# Reading a nanobody interface on a Legionella DUF4332 protein

The target is a DUF4332 domain-containing protein from Legionella, and the sequence used here may cover just one domain of it. The binder, a nanobody (VHH), is modelled against a mostly helical site that mixes polar and hydrophobic side chains.

Target sequence: MYKLSQLESIGVKFRELLQKAGIEDQEQLLAACSQRSGRQALAKETGINPKLILKWTQQADLARINGIGEEYAELLEFSGVDSVQTLAQFTPEKLFQTMLQVNEQANLVRAMPSMTKIESWIEQAQTLPSMLE

Starting nanobody: QVQLQESGGGLVQPGGSLRLSCAASGFTSGILFMSWVRQAPGEGREWVSSITLKSGKKYYDDSVKGRFTIARDNVKNTLYLLMDSLKSDDTAVYYCTTVVPVPGTRNFDDVWGQGTQVTVSS

Folding the sequences together gives this model.
């Protein structure tokens, strides 16, 4: 059960607007915003930029994967992993190599994740239903 | 174009040693690491080791840690894999590989050599 406050990119003002629209946690955000039409409707109701809503919805989608943790979430984002569906399409060696390339340039983590962790993330992603459109 | 060519594979007894080489040409500024990946018959590809080109950090799969050493000769622009204490499980085609950025996207393409066969026979 993940509250909106656990998505660090959603500030207090935006959380209040989402709560007024009936969205109080990441599961509700993902359910309401899994499709473009839901994101557009929420954007119209709240006045929030639909690109921000998409970004937060992508973060909520990835939060379904256990074991990523906050230290690797940014590295995954910069490596082009924006959804469970995208993560599921990587091979373990391709994801590791992409993350290594990104981290060598951007220095986002001090230690790369183990191959065992990467394999676990991909296996979970391949098991979970695709939700984002 | 980045081009990679492996050499140095062969037949070796268990407990033996080999040195694989990967000659690299056509490097662009976007290539920041190189890797060894292997594939045994009927199995998927398995990452073995990587080295970052600027910082020189080395990474190893647990199955080869302590037995294999990745190294790079900056003068010859050649990647090496020094393999010691070889086991039958190390039998595979070994590939030198990296990724390159796809222009206009956040995606990366694979670049692979043609591979070199390592056979460890009892």
């Amino acid at each position: 059960m993940y509250k909106l406050s656990q998505l660090e990119s959603i500030g207090v003002k935006f959380r209040e607007l989402l709560q007024k629209a009936g969205i109080e946690d990441q599961e509700q955000l993902l359910a309401a915003c899994s499709q473009r039409s839901g994101r557009q409707a929420l954007a119209k109701e709240t006045g929030i930029n639909p690109k921000l809503i998409l970004k937060w919805t992508q973060q909520a989608d990835l939060a379904r994967i256990n074991g990523i943790g906050e230290e690797y979430a940014e590295l995954l984002e910069f490596s082009g992993v924006d959804s469970v569906q995208t993560l599921a399409q990587f091979t373990p060696e391709k994801l590791f190599q992409t993350m290594l390339q990104v981290n060598e340039q951007a220095n986002l983590v001090r230690a790369m994740p183990s191959m065992t962790k990467i394999e676990s993330w991909i296996e979970q992603a391949q098991t979970l239903p695709s939700m984002l459109e | 174009q980045v081009q990679l060519q492996e050499s140095g594979g062969g037949l070796v007894q268990p407990g033996g040693s080999l040195r694989l080489s990967c000659a690299a040409s056509g490097f662009t500024s976007g290539i920041l690491f190189m890797s060894w990946v292997r594939q045994a018959p009927g199995e998927g590809r398995e990452w073995v080791s990587s080295i970052t080109l600027k910082s020189g950090k080395k990474y190893y799969d647990d199955s080869v840690k302590g037995r294999f050493t990745i190294a790079r000769d900056n003068v010859k622009n050649t990647l090496y894999l020094l393999m010691d204490s070889l086991k039958s499980d190390d039998t595979a085609v070994y590939y030198c590989t990296t990724v390159v950025p796809v222009p206009g996207t956040r995606n990366f393409d694979d670049v692979w050599g043609q591979g070199t066969q390592v056979t460890v026979s009892s």

Numbering is sequential along each chain and follows no antibody scheme. The site centres on the target's helical stretch from E93 to Q105, with further contacts at E77 to G80, M112 and M115. All structures and binding effects here are model predictions, so experiments might show something different.

Each step makes a substitution in the running best and is compared with it.

## CDR1 and the central helix

Step 1. What happens when G30→S adds a small side chain to the nanobody's CDR1?

Result: The predicted effect is positive, and S30 is carried forward. Glycine and serine both make a backbone hydrogen bond to the target's Q101, so the contacts do not explain the gain. Serine allows fewer backbone conformations and may help steady the loop.

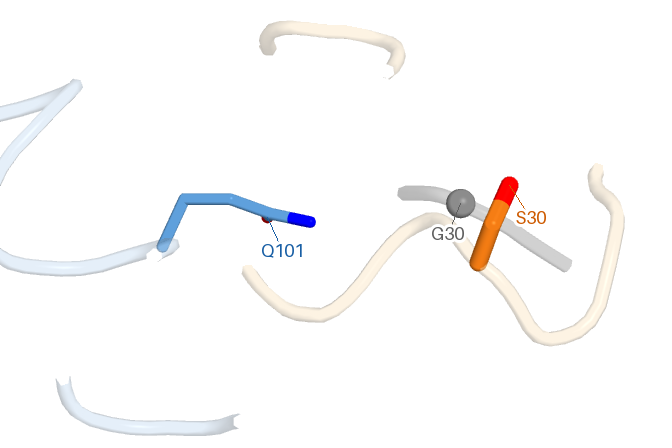
G30→S is shown near Q101, with the old side chain in gray, the new one in orange and the target in blue. These views use one predicted model apiece and draw its polar contacts as dashes; the description keeps to bonds found in a majority of the models.

Step 2. How does the design respond to F33→Y, also in CDR1?

Result: It scores far below the running best, so F33 stays. Phenylalanine rests against the target's Q97, L100 and Q101, whereas the tyrosine variant cannot be placed reliably on the target. The only addition is a hydroxyl, which suggests that the tip of the ring has no room or no partner for a polar group.

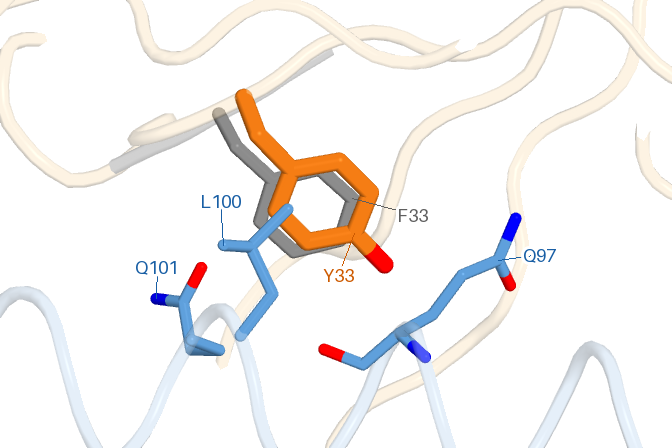
F33→Y is shown with the target's Q97, L100 and Q101.

Step 3. What does the neighbouring CDR1 substitution M34→L do?

Result: The variant scores above the running best and takes its place. Neither methionine nor leucine keeps a consistent contact with the target, so any benefit is probably indirect. Leucine may fit better within the nanobody and support the residues on either side.

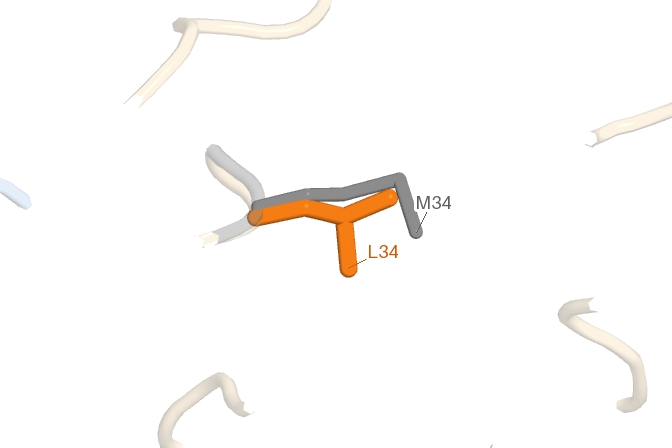
M34→L is shown with no target residue near enough to draw.

Step 4. With L34 in place, how does F33→Y fare?

Result: The predicted effect is strongly negative, and tyrosine is set aside again. F33 still lies against the target's Q97, L100 and Q101, and replacing it again leaves the binding arrangement uncertain. Changing the neighbour has not made the hydroxyl acceptable.

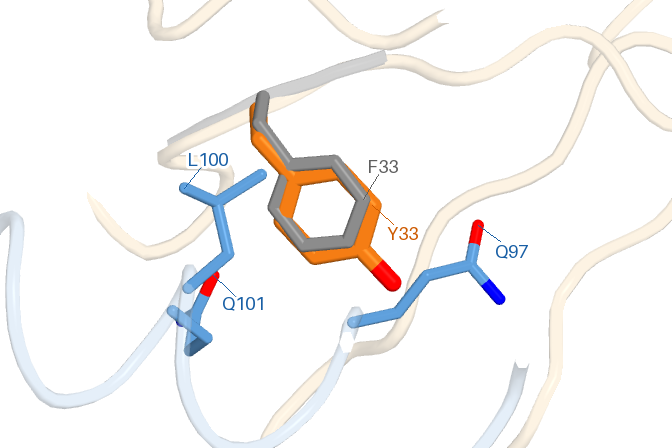
F33→Y appears beside target residues Q97, L100 and Q101.

Step 5. What follows from S35→L at the end of CDR1?

Result: This design scores far below the running best, which keeps S35. Serine hydrogen-bonds to the target's Q97, while leucine yields no dependable model of the complex. Its side chain cannot make that bond and is considerably larger, so lost polarity, crowding or both may be responsible.

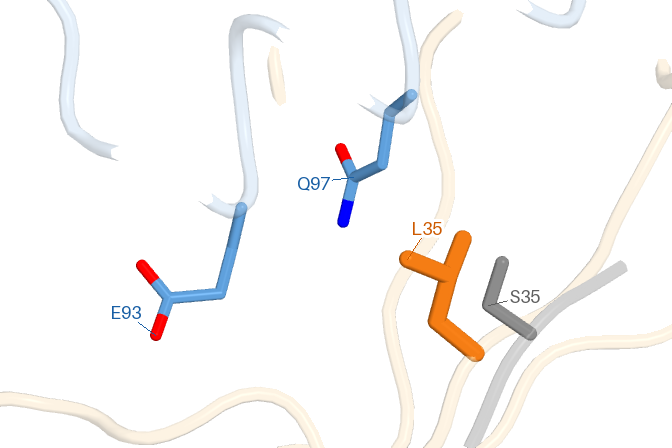
S35→L is shown with the target's E93 and Q97.

## CDR2 and the surface around the target's L100

Step 6. How does Y59→V in CDR2 affect the design?

Result: The predicted effect is large and negative, so Y59 remains. Tyrosine spans a hydrophobic patch formed by the target's F96, L100 and M112, of which valine reaches only F96. The nanobody's V99 also loses contact with the target's K94. Valine is hydrophobic, but it appears too short to cover this patch.

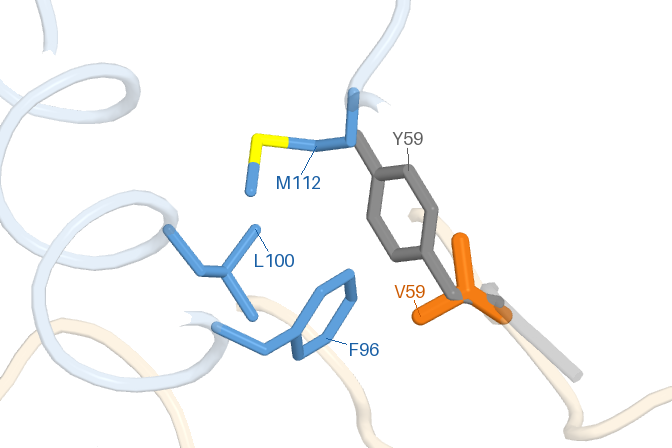
Y59→V is shown with the target's F96, L100 and M112.

Step 7. What comes of removing a methyl group from CDR2 with T52→S?

Result: The variant scores about level with the running best, and T52 is retained. Threonine sits against the target's L100 and E104, whereas serine hydrogen-bonds to E104. Nearby, the nanobody's Y59 gains a hydrogen bond to E104 and leaves the target's F96, while S55 loses its own bond to E104. Framework residue V37 also meets the target's E93. These gains and losses may roughly cancel.

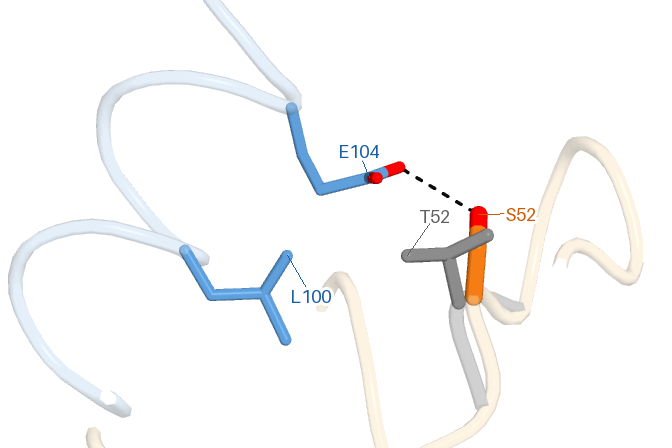
T52→S appears beside target residues L100 and E104.

## CDR3 and the ends of the helix

Step 8. What is the effect of R106→L, which removes a charge from CDR3?

Result: The predicted effect is neutral, and R106 stays. In this design arginine only grazes the target's E77, F78, S79 and G80, while leucine settles against G80. Trading such a loose association for a small contact seems to matter little.

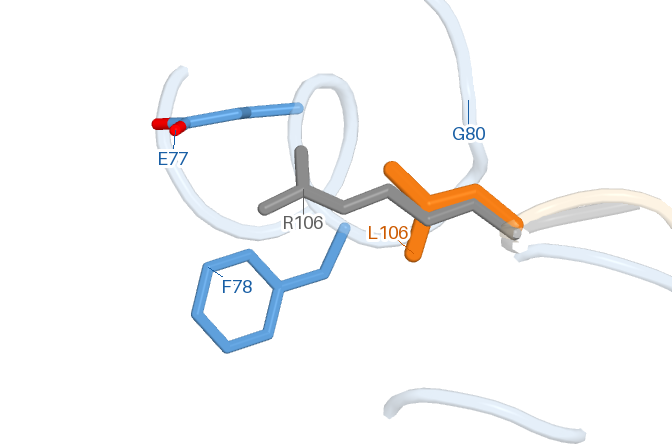
R106→L is shown with the target's E77, F78 and G80.

Step 9. How does F108→E in CDR3 compare with the running best?

Result: It scores far below, and F108 is kept. Phenylalanine lies against the target's T98, Q101 and V102 and makes a backbone hydrogen bond to K94. Glutamate merely brushes T98 and Q101, and the nanobody's V99 and D110 also stop packing against K94. A carboxylate is costly to shield from water, so it is probably a poor replacement for a ring that helps hold CDR3 on the helix.

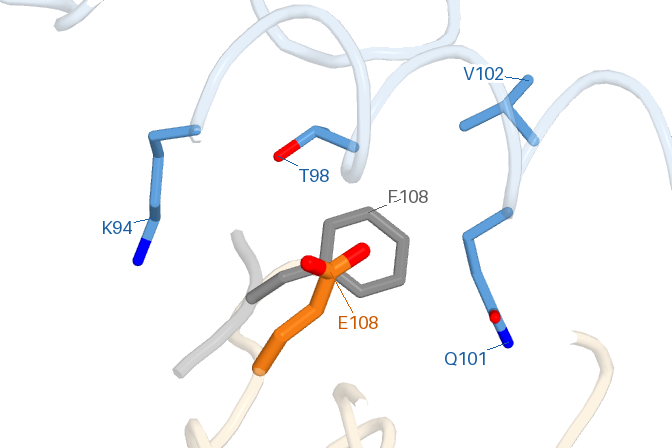
F108→E is shown with the target's K94, T98, Q101 and V102.

Step 10. What happens when L32→Q puts a polar side chain into CDR1?

Result: The prediction is essentially unchanged, so L32 remains. Both residues fit against the target's Q101, E104 and Q105, and in this comparison glutamine adds a backbone hydrogen bond to Q101. These target side chains have polar tips on hydrocarbon stems, which may explain why they accept either partner.

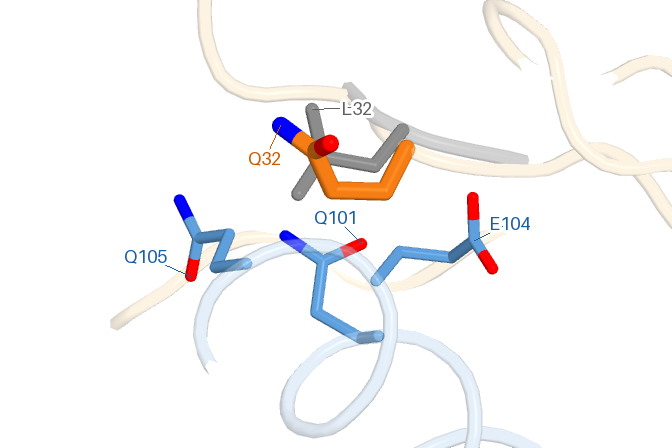
L32→Q appears beside target residues Q101, E104 and Q105.

Step 11. Where does S55→Y in CDR2 leave the design?

Result: It scores on a par with the running best, which keeps S55. Serine hydrogen-bonds to the target's E104, while tyrosine finds no lasting contact, and the nanobody's T52 also loses touch with the target's L100. The serine bond therefore seems dispensable, perhaps because water can satisfy E104 about as well.

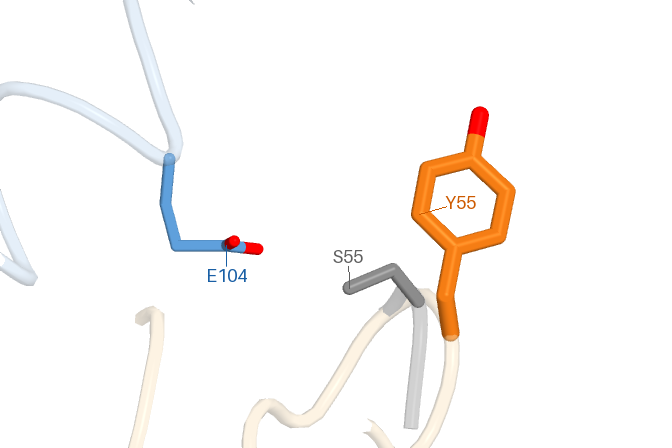
S55→Y is shown with the target's E104.

Step 12. What does lengthening an acidic CDR3 side chain with D110→E do?

Result: The predicted effect is neutral, and D110 stays. Aspartate touches the target's K94 and forms a salt bridge with it. Glutamate keeps the packing, lacks the bridge and brings its negative charge near the target's E93. The nanobody's T52 and V99 also lose contact with the target's L100 and K94, respectively. These changes look unfavorable, so the contacts do not account for the level outcome.

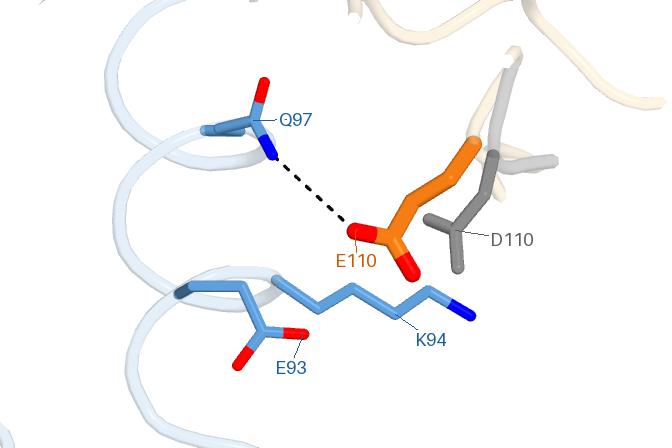
D110→E is shown with the target's E93, K94 and Q97.

## The helix face and its flanks

Step 13. How does the design respond to F33→V in CDR1?

Result: The predicted effect is positive, and V33 joins S30 and L34 in the running best. Phenylalanine contacts the target's Q97, L100 and Q101. Valine gives up Q97, keeps L100 and Q101, and adds a backbone hydrogen bond to Q101.

The change spreads across the interface. The nanobody's S35 now packs against the target's Q97, V37 reaches the target's E93, and K54 gains a backbone hydrogen bond to the target's E104. In exchange, the nanobody's W47 leaves E93, V99 leaves the target's K94, and D110 loses its salt bridge with K94. Together with the tyrosine results, this suggests that space at position 33 is tight and that a compact side chain lets the nanobody seat better on the helix.

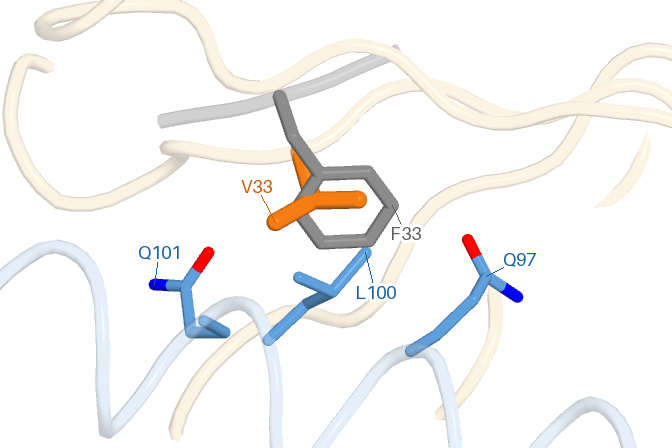
F33→V is shown with the target's Q97, L100 and Q101.

Step 14. What follows when R106→K exchanges one basic CDR3 residue for another?

Result: Lysine scores about the same as arginine and is not adopted. In the current running best, R106 lies against the target's E77 and F78 and forms a salt bridge with E77. Lysine preserves only the bridge, so the extra packing appears to contribute little. The earlier leucine result suggests that even the charge may be optional.

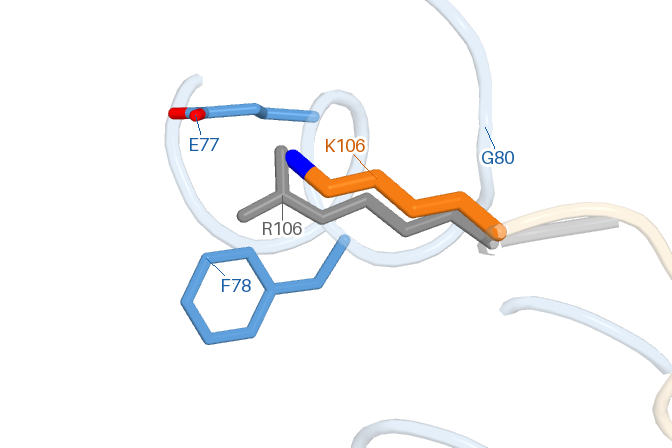
R106→K appears beside target residues E77, F78 and G80.

Step 15. How does V99→Q in CDR3 fare?

Result: The variant scores below the running best, so V99 remains. Valine rests against the target's Q97 and Q101. Glutamine packs against Q97 and T98, hydrogen-bonds to both the side chain and the backbone of T98, and makes a backbone hydrogen bond to Q101.

Elsewhere, the nanobody's L32 loses its backbone bond to Q101, and W47 replaces V37 against the target's E93. In CDR3, R106 trades packing for a bond to the backbone of the target's E77, and D110 regains its bridge with the target's K94. The new polar contacts may not repay the cost of burying an amide and shifting its neighbours.

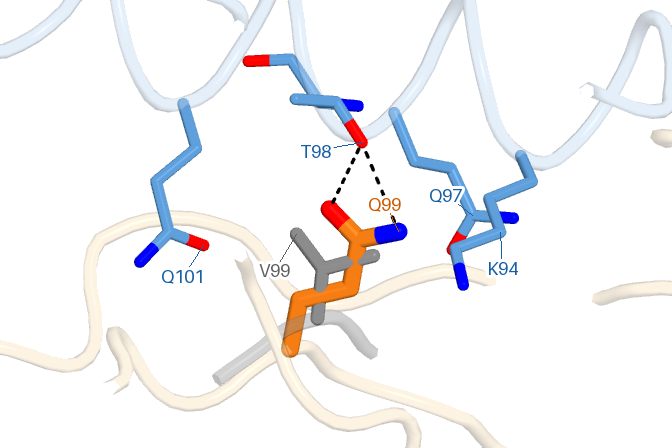
V99→Q is shown with the target's K94, Q97, T98 and Q101.

Step 16. With V33 in place, what is the effect of D110→E in CDR3?

Result: The predicted effect is again neutral, and D110 is retained. Aspartate now touches the target's K94 without a salt bridge. Glutamate does likewise while approaching the similarly charged E93 of the target. Any repulsion seems mild, possibly because water screens it.

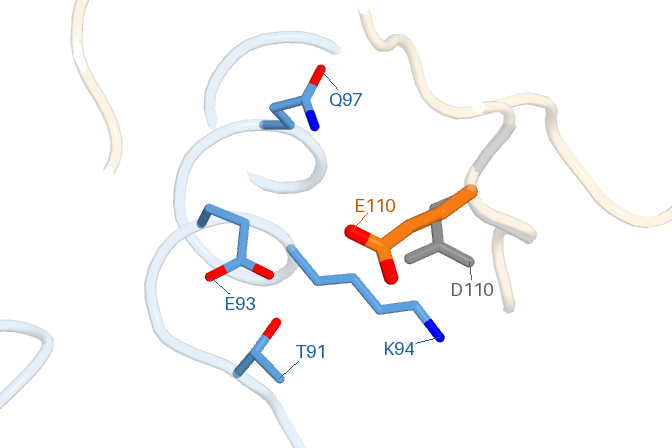
D110→E appears beside target residues T91, E93, K94 and Q97.

Step 17. What does K54→H do in CDR2?

Result: It scores level with the running best, which keeps K54. Lysine and histidine each lie against the target's E104 and make a backbone hydrogen bond to it. A bond through the backbone need not depend on the side chain, which probably explains the tolerance.

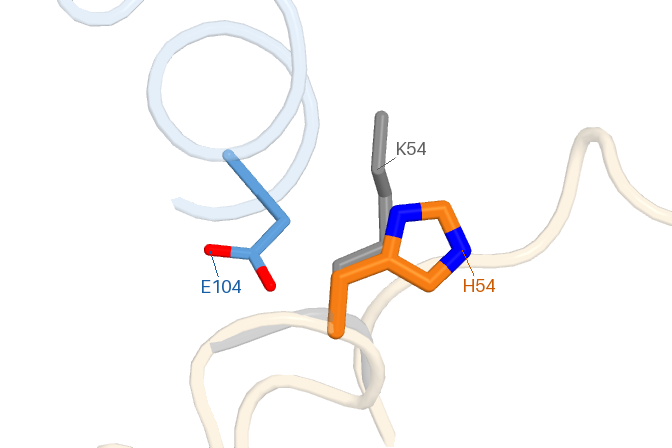
K54→H is shown with the target's E104.

## The whole interface

The best design overall carries G30→S, M34→L and F33→V. It scores far above the starting nanobody, and its interface is predicted with confidence.

Final nanobody: QVQLQESGGGLVQPGGSLRLSCAASGFTSSILVLSWVRQAPGEGREWVSSITLKSGKKYYDDSVKGRFTIARDNVKNTLYLLMDSLKSDDTAVYYCTTVVPVPGTRNFDDVWGQGTQVTVSS

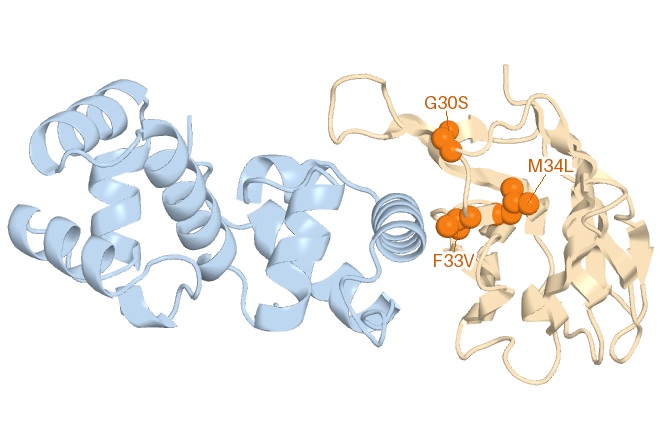
The final complex is shown with the target in pale blue, the nanobody in pale orange and the side chains that differ from the start as orange spheres.

The predictions favor a binder that fits closely along the target's helix, especially around Q97, L100 and Q101. Aromatic side chains at nanobody positions 59 and 108 appear to carry much of the interface. Y59 covers the target's F96, L100 and M112, while F108 covers its T98, Q101 and V102.

At the middle of the site, the predictions prefer compact nanobody residues: valine at 33 and 99, and serine at 35 to hydrogen-bond with the target's Q97. Serine at 30 and leucine at 34 are also favored, possibly because they support the shape of CDR1. Positions 32, 52, 54, 55, 106 and 110 tolerate the substitutions tried, with no clear change in predicted binding.

The changes to avoid, according to the predictions, are tyrosine at 33, leucine at 35, glutamine at 99, shortening Y59 to valine and replacing F108 with glutamate. On this surface, modelled binding seems to depend more on side-chain size and fit than on extra hydrogen bonds or salt bridges.